# Substitutions in a minibinder against a SKP1-like protein

The target was a SKP1-like protein from flowering plants (Mesangiospermae). Its site combined a largely hydrophobic helical surface with loops rich in polar and acidic residues.

Target sequence: MASKKLILKSSDGDEFEIEESIAIQSGTIKNMIEDDYTLIPLPNVNTQKLILIIEYMKKHAEKTNSNEEDIKKFDKEFLKDKSYQNMFELLVAANYLHISDLMNLLYQTIANKIKNKSVNAVRQIFGIVNDYTPEEEERVREEHKWAHEGEEIDESLD

Starting minibinder, 93 residues: MKMVRKELKKIKKWLQKRLAELRSSGKPSPELDKLILTSLILVKVIFAFVKNVEELEKKEQTEENVKEIIANYKAIVRLMIGLGGLIRQIKQF

Predicted starting complex, target first:
Amino acid sequence: MASKKLILKSSDGDEFEIEESIAIQSGTIKNMIEDDYTLIPLPNVNTQKLILIIEYMKKHAEKTNSNEEDIKKFDKEFLKDKSYQNMFELLVAANYLHISDLMNLLYQTIANKIKNKSVNAVRQIFGIVNDYTPEEEERVREEHKWAHEGEEIDESLD
Amino acid sequence: MKMVRKELKKIKKWLQKRLAELRSSGKPSPELDKLILTSLILVKVIFAFVKNVEELEKKEQTEENVKEIIANYKAIVRLMIGLGGLIRQIKQF
Repeated sequence: MASKKLILKSSDGDEFEIEESIAIQSGTIKNMIEDDYTLIPLPNVNTQKLILIIEYMKKHAEKTNSNEEDIKKFDKEFLKDKSYQNMFELLVAANYLHISDLMNLLYQTIANKIKNKSVNAVRQIFGIVNDYTPEEEERVREEHKWAHEGEEIDESLD
Repeated sequence: MKMVRKELKKIKKWLQKRLAELRSSGKPSPELDKLILTSLILVKVIFAFVKNVEELEKKEQTEENVKEIIANYKAIVRLMIGLGGLIRQIKQF
């Protein structure tokens, strides 16, 4: 039976039917399938995140050699409007589920978005309290002066 | 890059140990949990830049490749400063 179905139950108690062939992208779910589970509770994944993860897995289950551009377009659209906090939360869920391709996509997307961010922007994006005195801040800037130089250092939080 | 990778591995292990201790303690702290998870995310993002440098260093050193190596080095420095801040916050708990 190539398309056996599972039920995934979110931490909120919502249930979602999905084909085994799609859900095996998750190492966590795959292990439970191998232990003969057909109802799989996911206590660390809320409904909002589970909907997104199912959407991702369904699209990536369609992947062939001939539709790589369609998959790349999906990935870009899938993440285009997500805040850093949304992406961090999705990463935590993807890590719990061991979906390596989704984790790698999220890390790469975050890396690309923060590549030129200033230290100050990085602090705000990651929720880092700046505990340096003005003197310490200047010392750190001077010790790494070349890294803080450049006309394209990005102060935005986008 | 060997020094940065080694330091990141030590930080990652420390963060993972701290998270496991927190979750097994029976005294949940959502604030600390989020801070540790956020720090682990930043560690993995820095690893991505380290990997980029290592791959670029294997290629012919064209002007474009050298510029990209420098850009990734600059990003690593700025992100390591941020990571240091997260680590100090975690230690205050």

Helix 2 of the binder lay against target residues including F88, L91, Y107, A111 and F126. Helix 3 ran past target K115 and W146 toward the loop spanning I128 to Y132. Nothing was assayed: all structures and effects on binding were predicted by a model. Each mutant was made from the current lead, initially the starting design, and compared with it. Substitutions always refer to the binder.

## 1. K74W

K74W was predicted to give a far worse binder. In helix 3, the lysine had rested against target W146 and A147, whereas the tryptophan met H144, A147 and H148. Binder V77 lost its contact with target A147, and binder R78 lost its hydrogen bond to that residue's backbone. The bulky indole may therefore have unsettled its neighbours. K74 was retained.

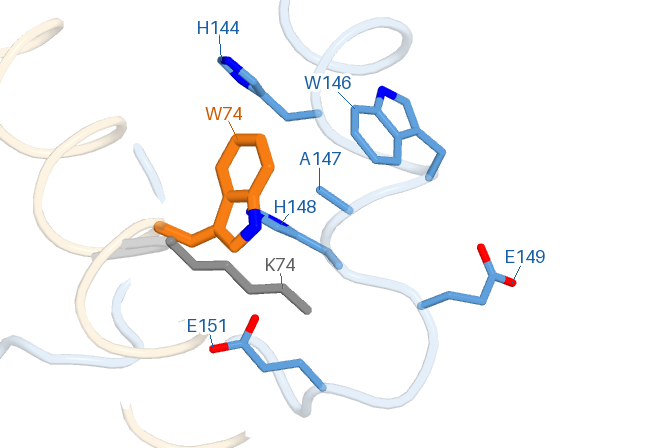
K74W near target H144, W146, A147 and H148, with the old side chain in gray, the new one in orange and target residues in blue. Each close-up shows one of several predicted models, with close polar atoms joined by dashes; only those that persist from model to model count as bonds in the text.

## 2. G85Q

Our model estimated that G85Q boosted binding. The helix 3 glycine had only grazed target I128. Glutamine lay against target I128 and Y132 and formed hydrogen bonds with R123, N130 and D131, while binder R88 gained a salt bridge to target E136. An amide can both donate and accept hydrogen bonds, which probably suited this polar stretch. The mutant became the current lead.

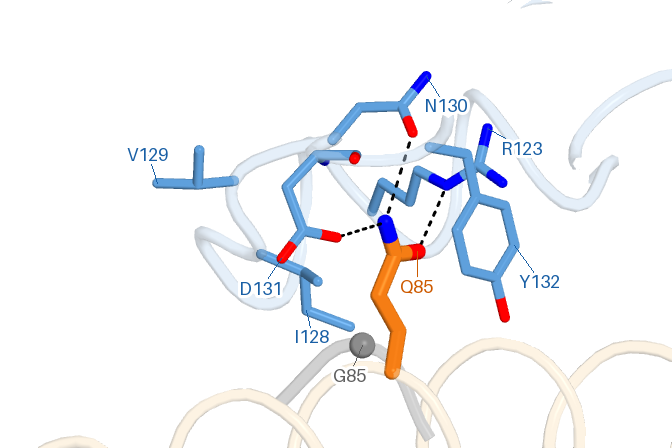
G85Q with target R123, I128, N130, D131 and Y132.

## 3. R78Y+L86D

Under R78Y+L86D, the interface was predicted to become much weaker. The helix 3 arginine had hydrogen-bonded to the backbone of target K115, K117 and A147. Tyrosine kept only the A147 bond and added one to H148. Further along, aspartate largely gave up the leucine's contact with target I128, and binder Q89 lost its bond to the target V129 backbone. The rigid ring, the charge beside a hydrophobic residue, or both could have been responsible. Neither substitution was kept.

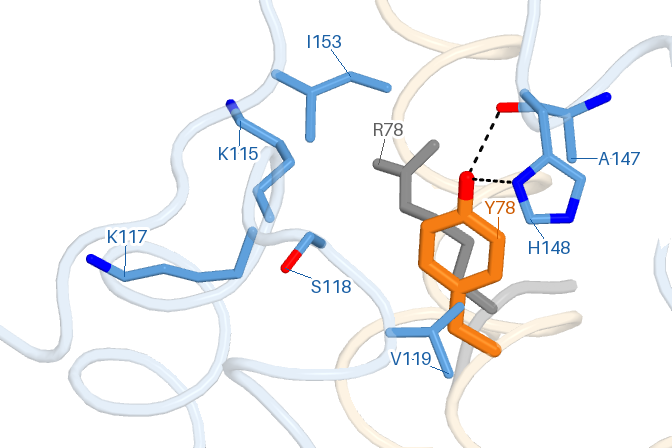
R78Y among target K115, K117, A147 and H148.

## 4. A75D

With A75D, the design was expected to bind about as well as the current lead. Like the alanine, this helix 3 aspartate touched target K115, and it added a hydrogen bond to the N116 backbone. However, target K115 lost its salt bridge with binder E68 and its backbone bond with binder R78, which may have offset the gain. A75 was retained.

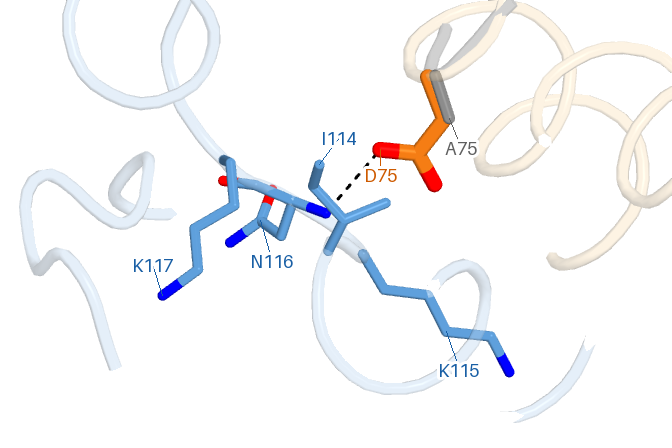
A75D beside target I114, K115, N116 and K117.

## 5. K44G+F49L

K44G+F49L was predicted to yield a better binder. Both substitutions shortened side chains in helix 2. Glycine scarcely reached target Y107, where the lysine had rested, and leucine kept the phenylalanine's contact with target A111 but not those with I114 and K115. Meanwhile, binder A48 settled against target Y107 and Q108, and binder N52 hydrogen-bonded to target Q108. Less bulk may have let the helix sit closer, although neither substitution was tested alone. Both joined G85Q in the current lead.

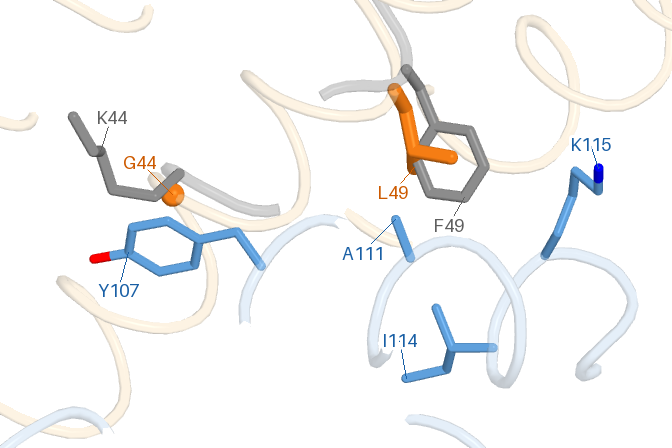
K44G+F49L with target Y107, A111, I114 and K115.

## 6. L79N

By our model's estimate, L79N left binding essentially unchanged. The helix 3 leucine had touched target I114 and V122, and asparagine reached only V122. Binder V45 picked up contact with target I114, perhaps compensating for the lost hydrophobic surface. The substitution was not carried forward.

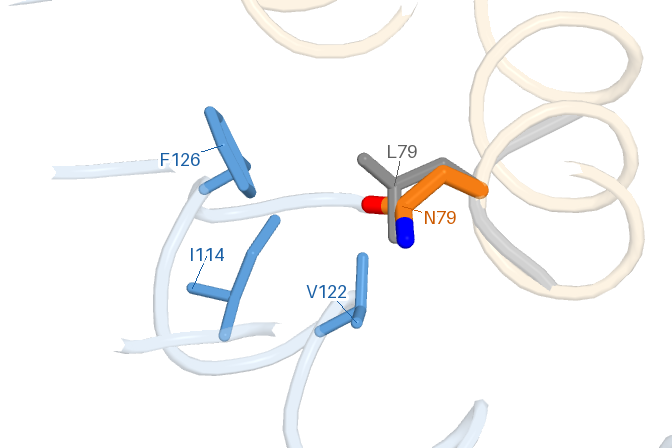
L79N near target I114, V122 and F126.

## 7. W14Y+V53I

Under W14Y+V53I, the modelled interface became neither stronger nor weaker. Position 14 in helix 1 and position 53 in helix 2 made no lasting contact with the target before or after these conservative changes. Binder A71 lost contact with target K115 at no evident cost. The current lead was unchanged.

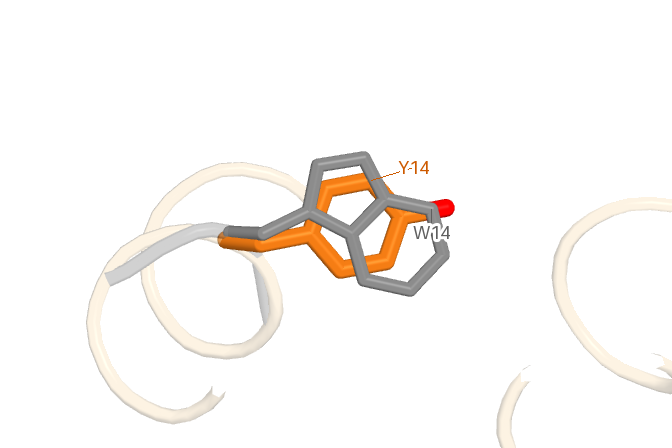
W14Y, with no target residue close enough to be drawn.

## 8. A48Q+R88Y

A48Q+R88Y was predicted to make the design bind much as before. In helix 2, glutamine added target A111 to the alanine's contacts with Y107 and Q108, although binder N52 lost its hydrogen bond. In helix 3, the arginine had formed salt bridges with target D131 and E136 and leaned on Y132, whereas tyrosine merely brushed D131. Either the effects cancelled or those salt bridges contributed little. The pair was set aside.

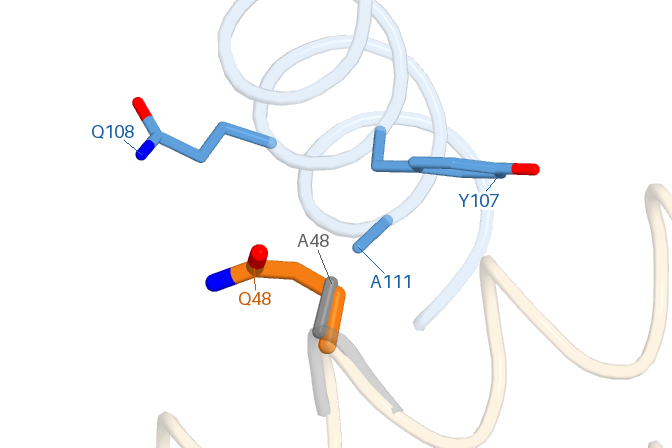
A48Q alongside target Y107, Q108 and A111.

## 9. G84R

G84R was computed to be a probably neutral change. Although adjacent to binder Q85 in helix 3, neither glycine nor arginine engaged the target consistently. Successive helical residues point in different directions, which may explain why added length achieved nothing here. G84 was retained.

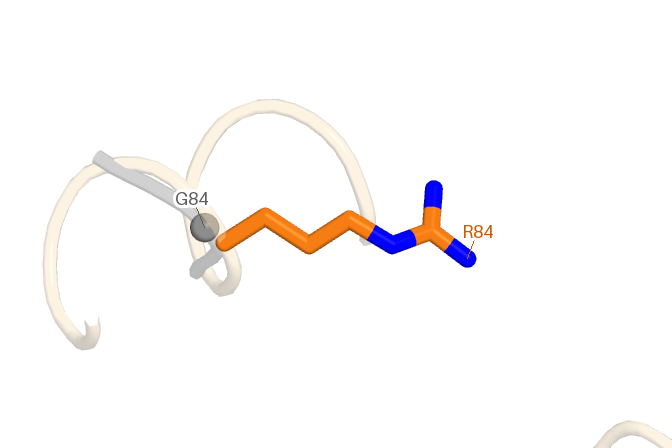
G84R, with no target residue within drawing range.

## 10. Y73E

Our model estimated that Y73E did not appreciably change binding. The helix 3 tyrosine had lain against target W146, which glutamate hardly reached. This aromatic contact thus appeared dispensable, possibly because binder K74 still covered the same tryptophan. The substitution was not adopted.

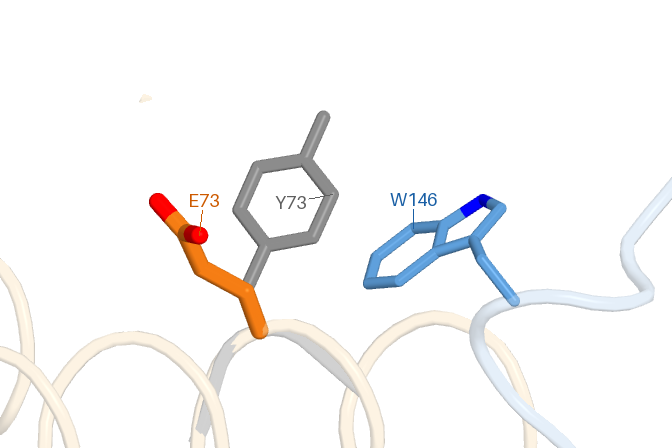
Y73E next to target W146.

## 11. V77M+R78L

Under V77M+R78L, the interface was expected to remain about as strong. Methionine preserved the valine's contacts from helix 3 to target H144 and A147. Leucine touched target A147 and H148 but could not replace the arginine's hydrogen bonds to the backbone. Losing such bonds was therefore unlikely to be the sole explanation for mutant 3. The current lead was kept.

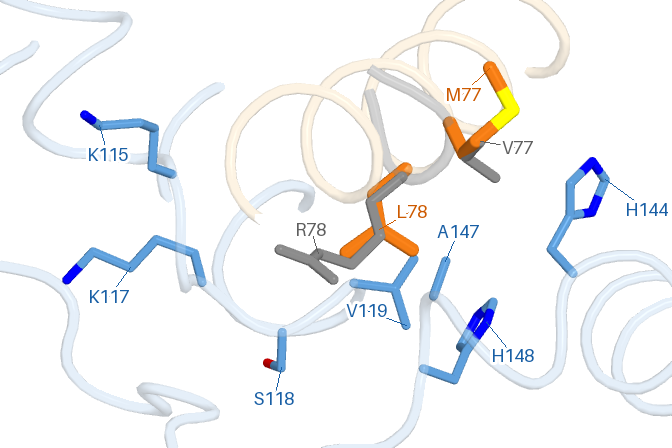
V77M+R78L with target K115, K117, H144, A147 and H148.

## 12. I70Y+L86S

With I70Y+L86S in helix 3, the design was predicted to bind no differently. Position 70 stayed clear of the target, and serine maintained the leucine's contact with target I128. Binder I41 replaced binder T38 against target F126. A small, uncharged polar residue thus seemed acceptable at position 86, although this did not establish that aspartate caused the decline in mutant 3. Neither substitution was kept.

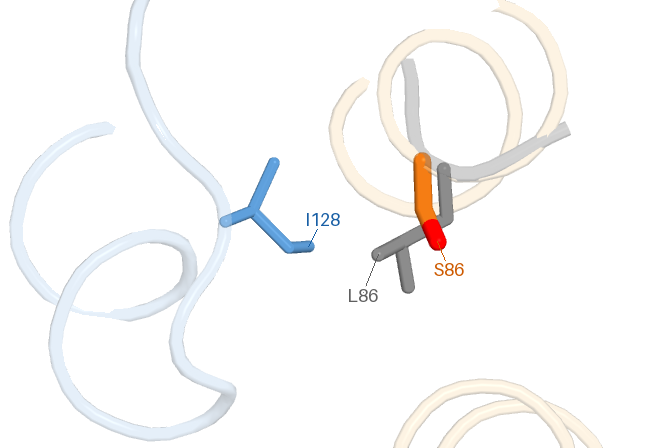
L86S beside target I128.

## 13. P30K+F47L

The prediction for P30K+F47L was a probably neutral change. Neither helix 2 position held a persistent target contact with its old or new side chain, consistent with the lack of effect. Only the contact between binder A71 and target K115 disappeared. The pair was not carried forward.

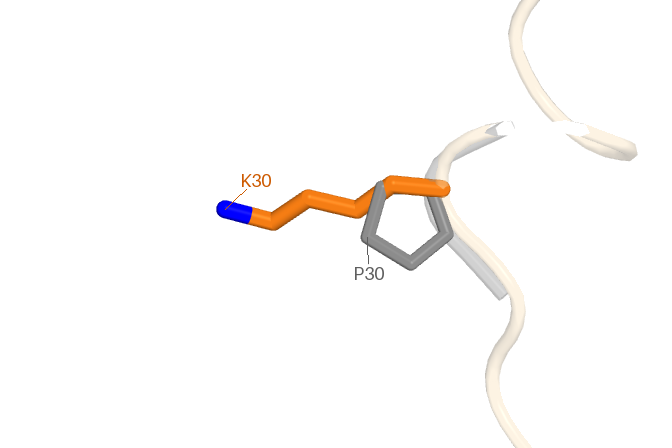
P30K, with no target residue near enough to show.

## 14. L40V

Our model indicated little or no change in binding for L40V. Leucine and valine alike only skimmed target Y107 from helix 2, so shortening this hydrophobic side chain probably sacrificed little buried surface. L40 was retained.

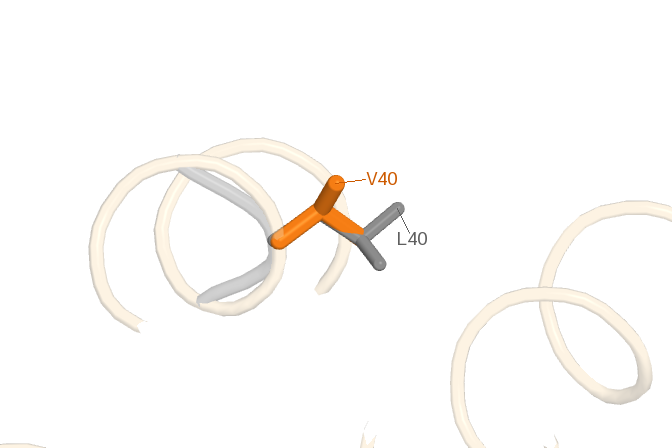
L40V, with no target residue close enough to appear.

## 15. T38I+F47L

Under T38I+F47L, the computed interface neither strengthened nor weakened. In helix 2, isoleucine kept the threonine's contact with target F126 and also reached target F88, while position 47 remained off the interface. An aliphatic side chain was chemically compatible with these aromatic residues, but the added contact brought no apparent benefit. The current lead stood.

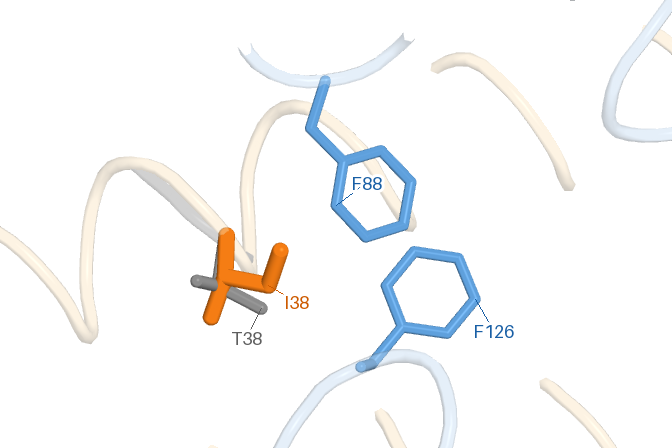
T38I with target F88 and F126.

## 16. I41D

I41D was expected to leave the design binding about equally well. The helix 2 isoleucine had nestled against target F88 and L91. Aspartate instead met target Y107 and formed a hydrogen bond with it. This polar partner may have made up for an otherwise unfavourable loss of hydrophobic contact. I41 was retained.

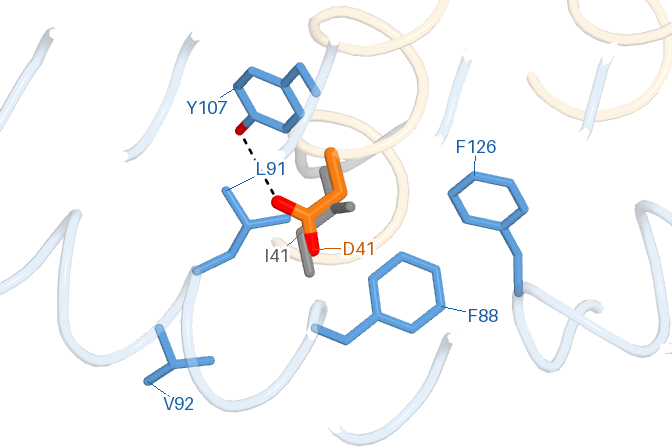
I41D among target F88, L91, V92, Y107 and F126.

## 17. V66E+L79N

V66E+L79N was modelled as a probably neutral pair of helix 3 substitutions. Position 66 had no stable target contact in either form. As in mutant 6, asparagine kept target V122 and lost I114, which binder V45 then touched. Binder N72 also reached target K115. Neither substitution was adopted.

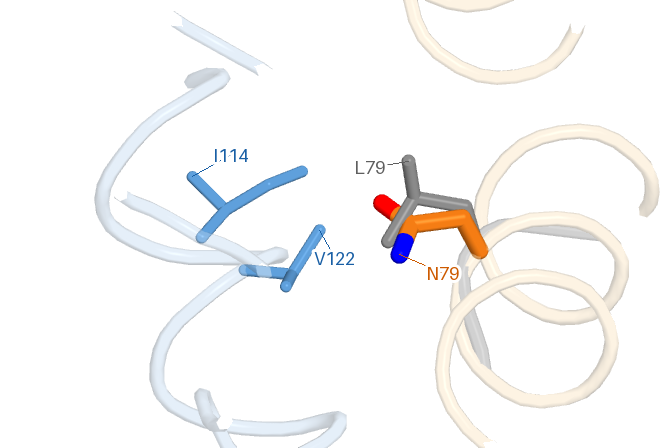
L79N beside target I114 and V122.

## 18. I46Q+Q92R

Our model estimated that I46Q+Q92R left binding about the same. Position 46 in helix 2 remained outside the interface. Near the end of helix 3, arginine turned the glutamine's marginal contact with target D131 into a salt bridge. This may have added little because binder R88 already paired with that aspartate. The current lead was kept.

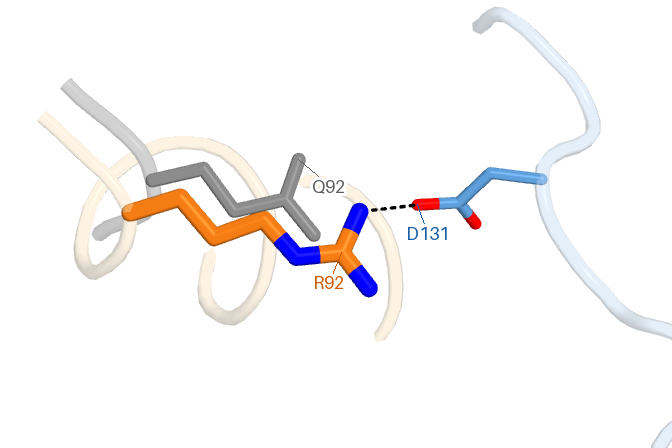
Q92R next to target D131.

## The best design and the target's preferences

The highest-ranked design carried K44G+F49L+G85Q. It was predicted to bind far better than the starting design, and its interface was modelled with confidence.

Final sequence: MKMVRKELKKIKKWLQKRLAELRSSGKPSPELDKLILTSLILVGVIFALVKNVEELEKKEQTEENVKEIIANYKAIVRLMIGLGQLIRQIKQF

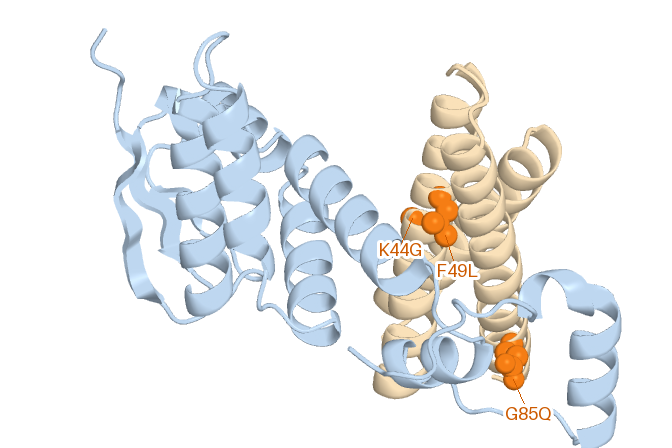
The whole final complex, with the target in pale blue, the binder in pale orange and side chains that differ from the start as orange spheres.

On binder helix 3, the predictions favoured glutamine over glycine at position 85, where a long, neutral amide could hydrogen-bond to target R123, N130 and D131. They also favoured keeping the slender lysine at position 74, against target W146 and A147. Binder V77, L79, I81 and L86 supplied hydrophobic contacts, and R78, R88 and Q89 polar ones, although several of these could be replaced with little predicted effect.

On binder helix 2, I41, L42 and V45 covered the hydrophobic surface formed by target F88, L91, I110, A111 and F126. Here the predictions favoured smaller residues at positions 44 and 49, taken together, with binder A48 and N52 engaging target Q108.

The changes to avoid, according to the predictions, were tryptophan at position 74 and the combination of tyrosine at 78 with aspartate at 86. Mutants that changed only positions outside the interface, or added a contact at position 38 or a salt bridge at position 92, offered no predicted advantage.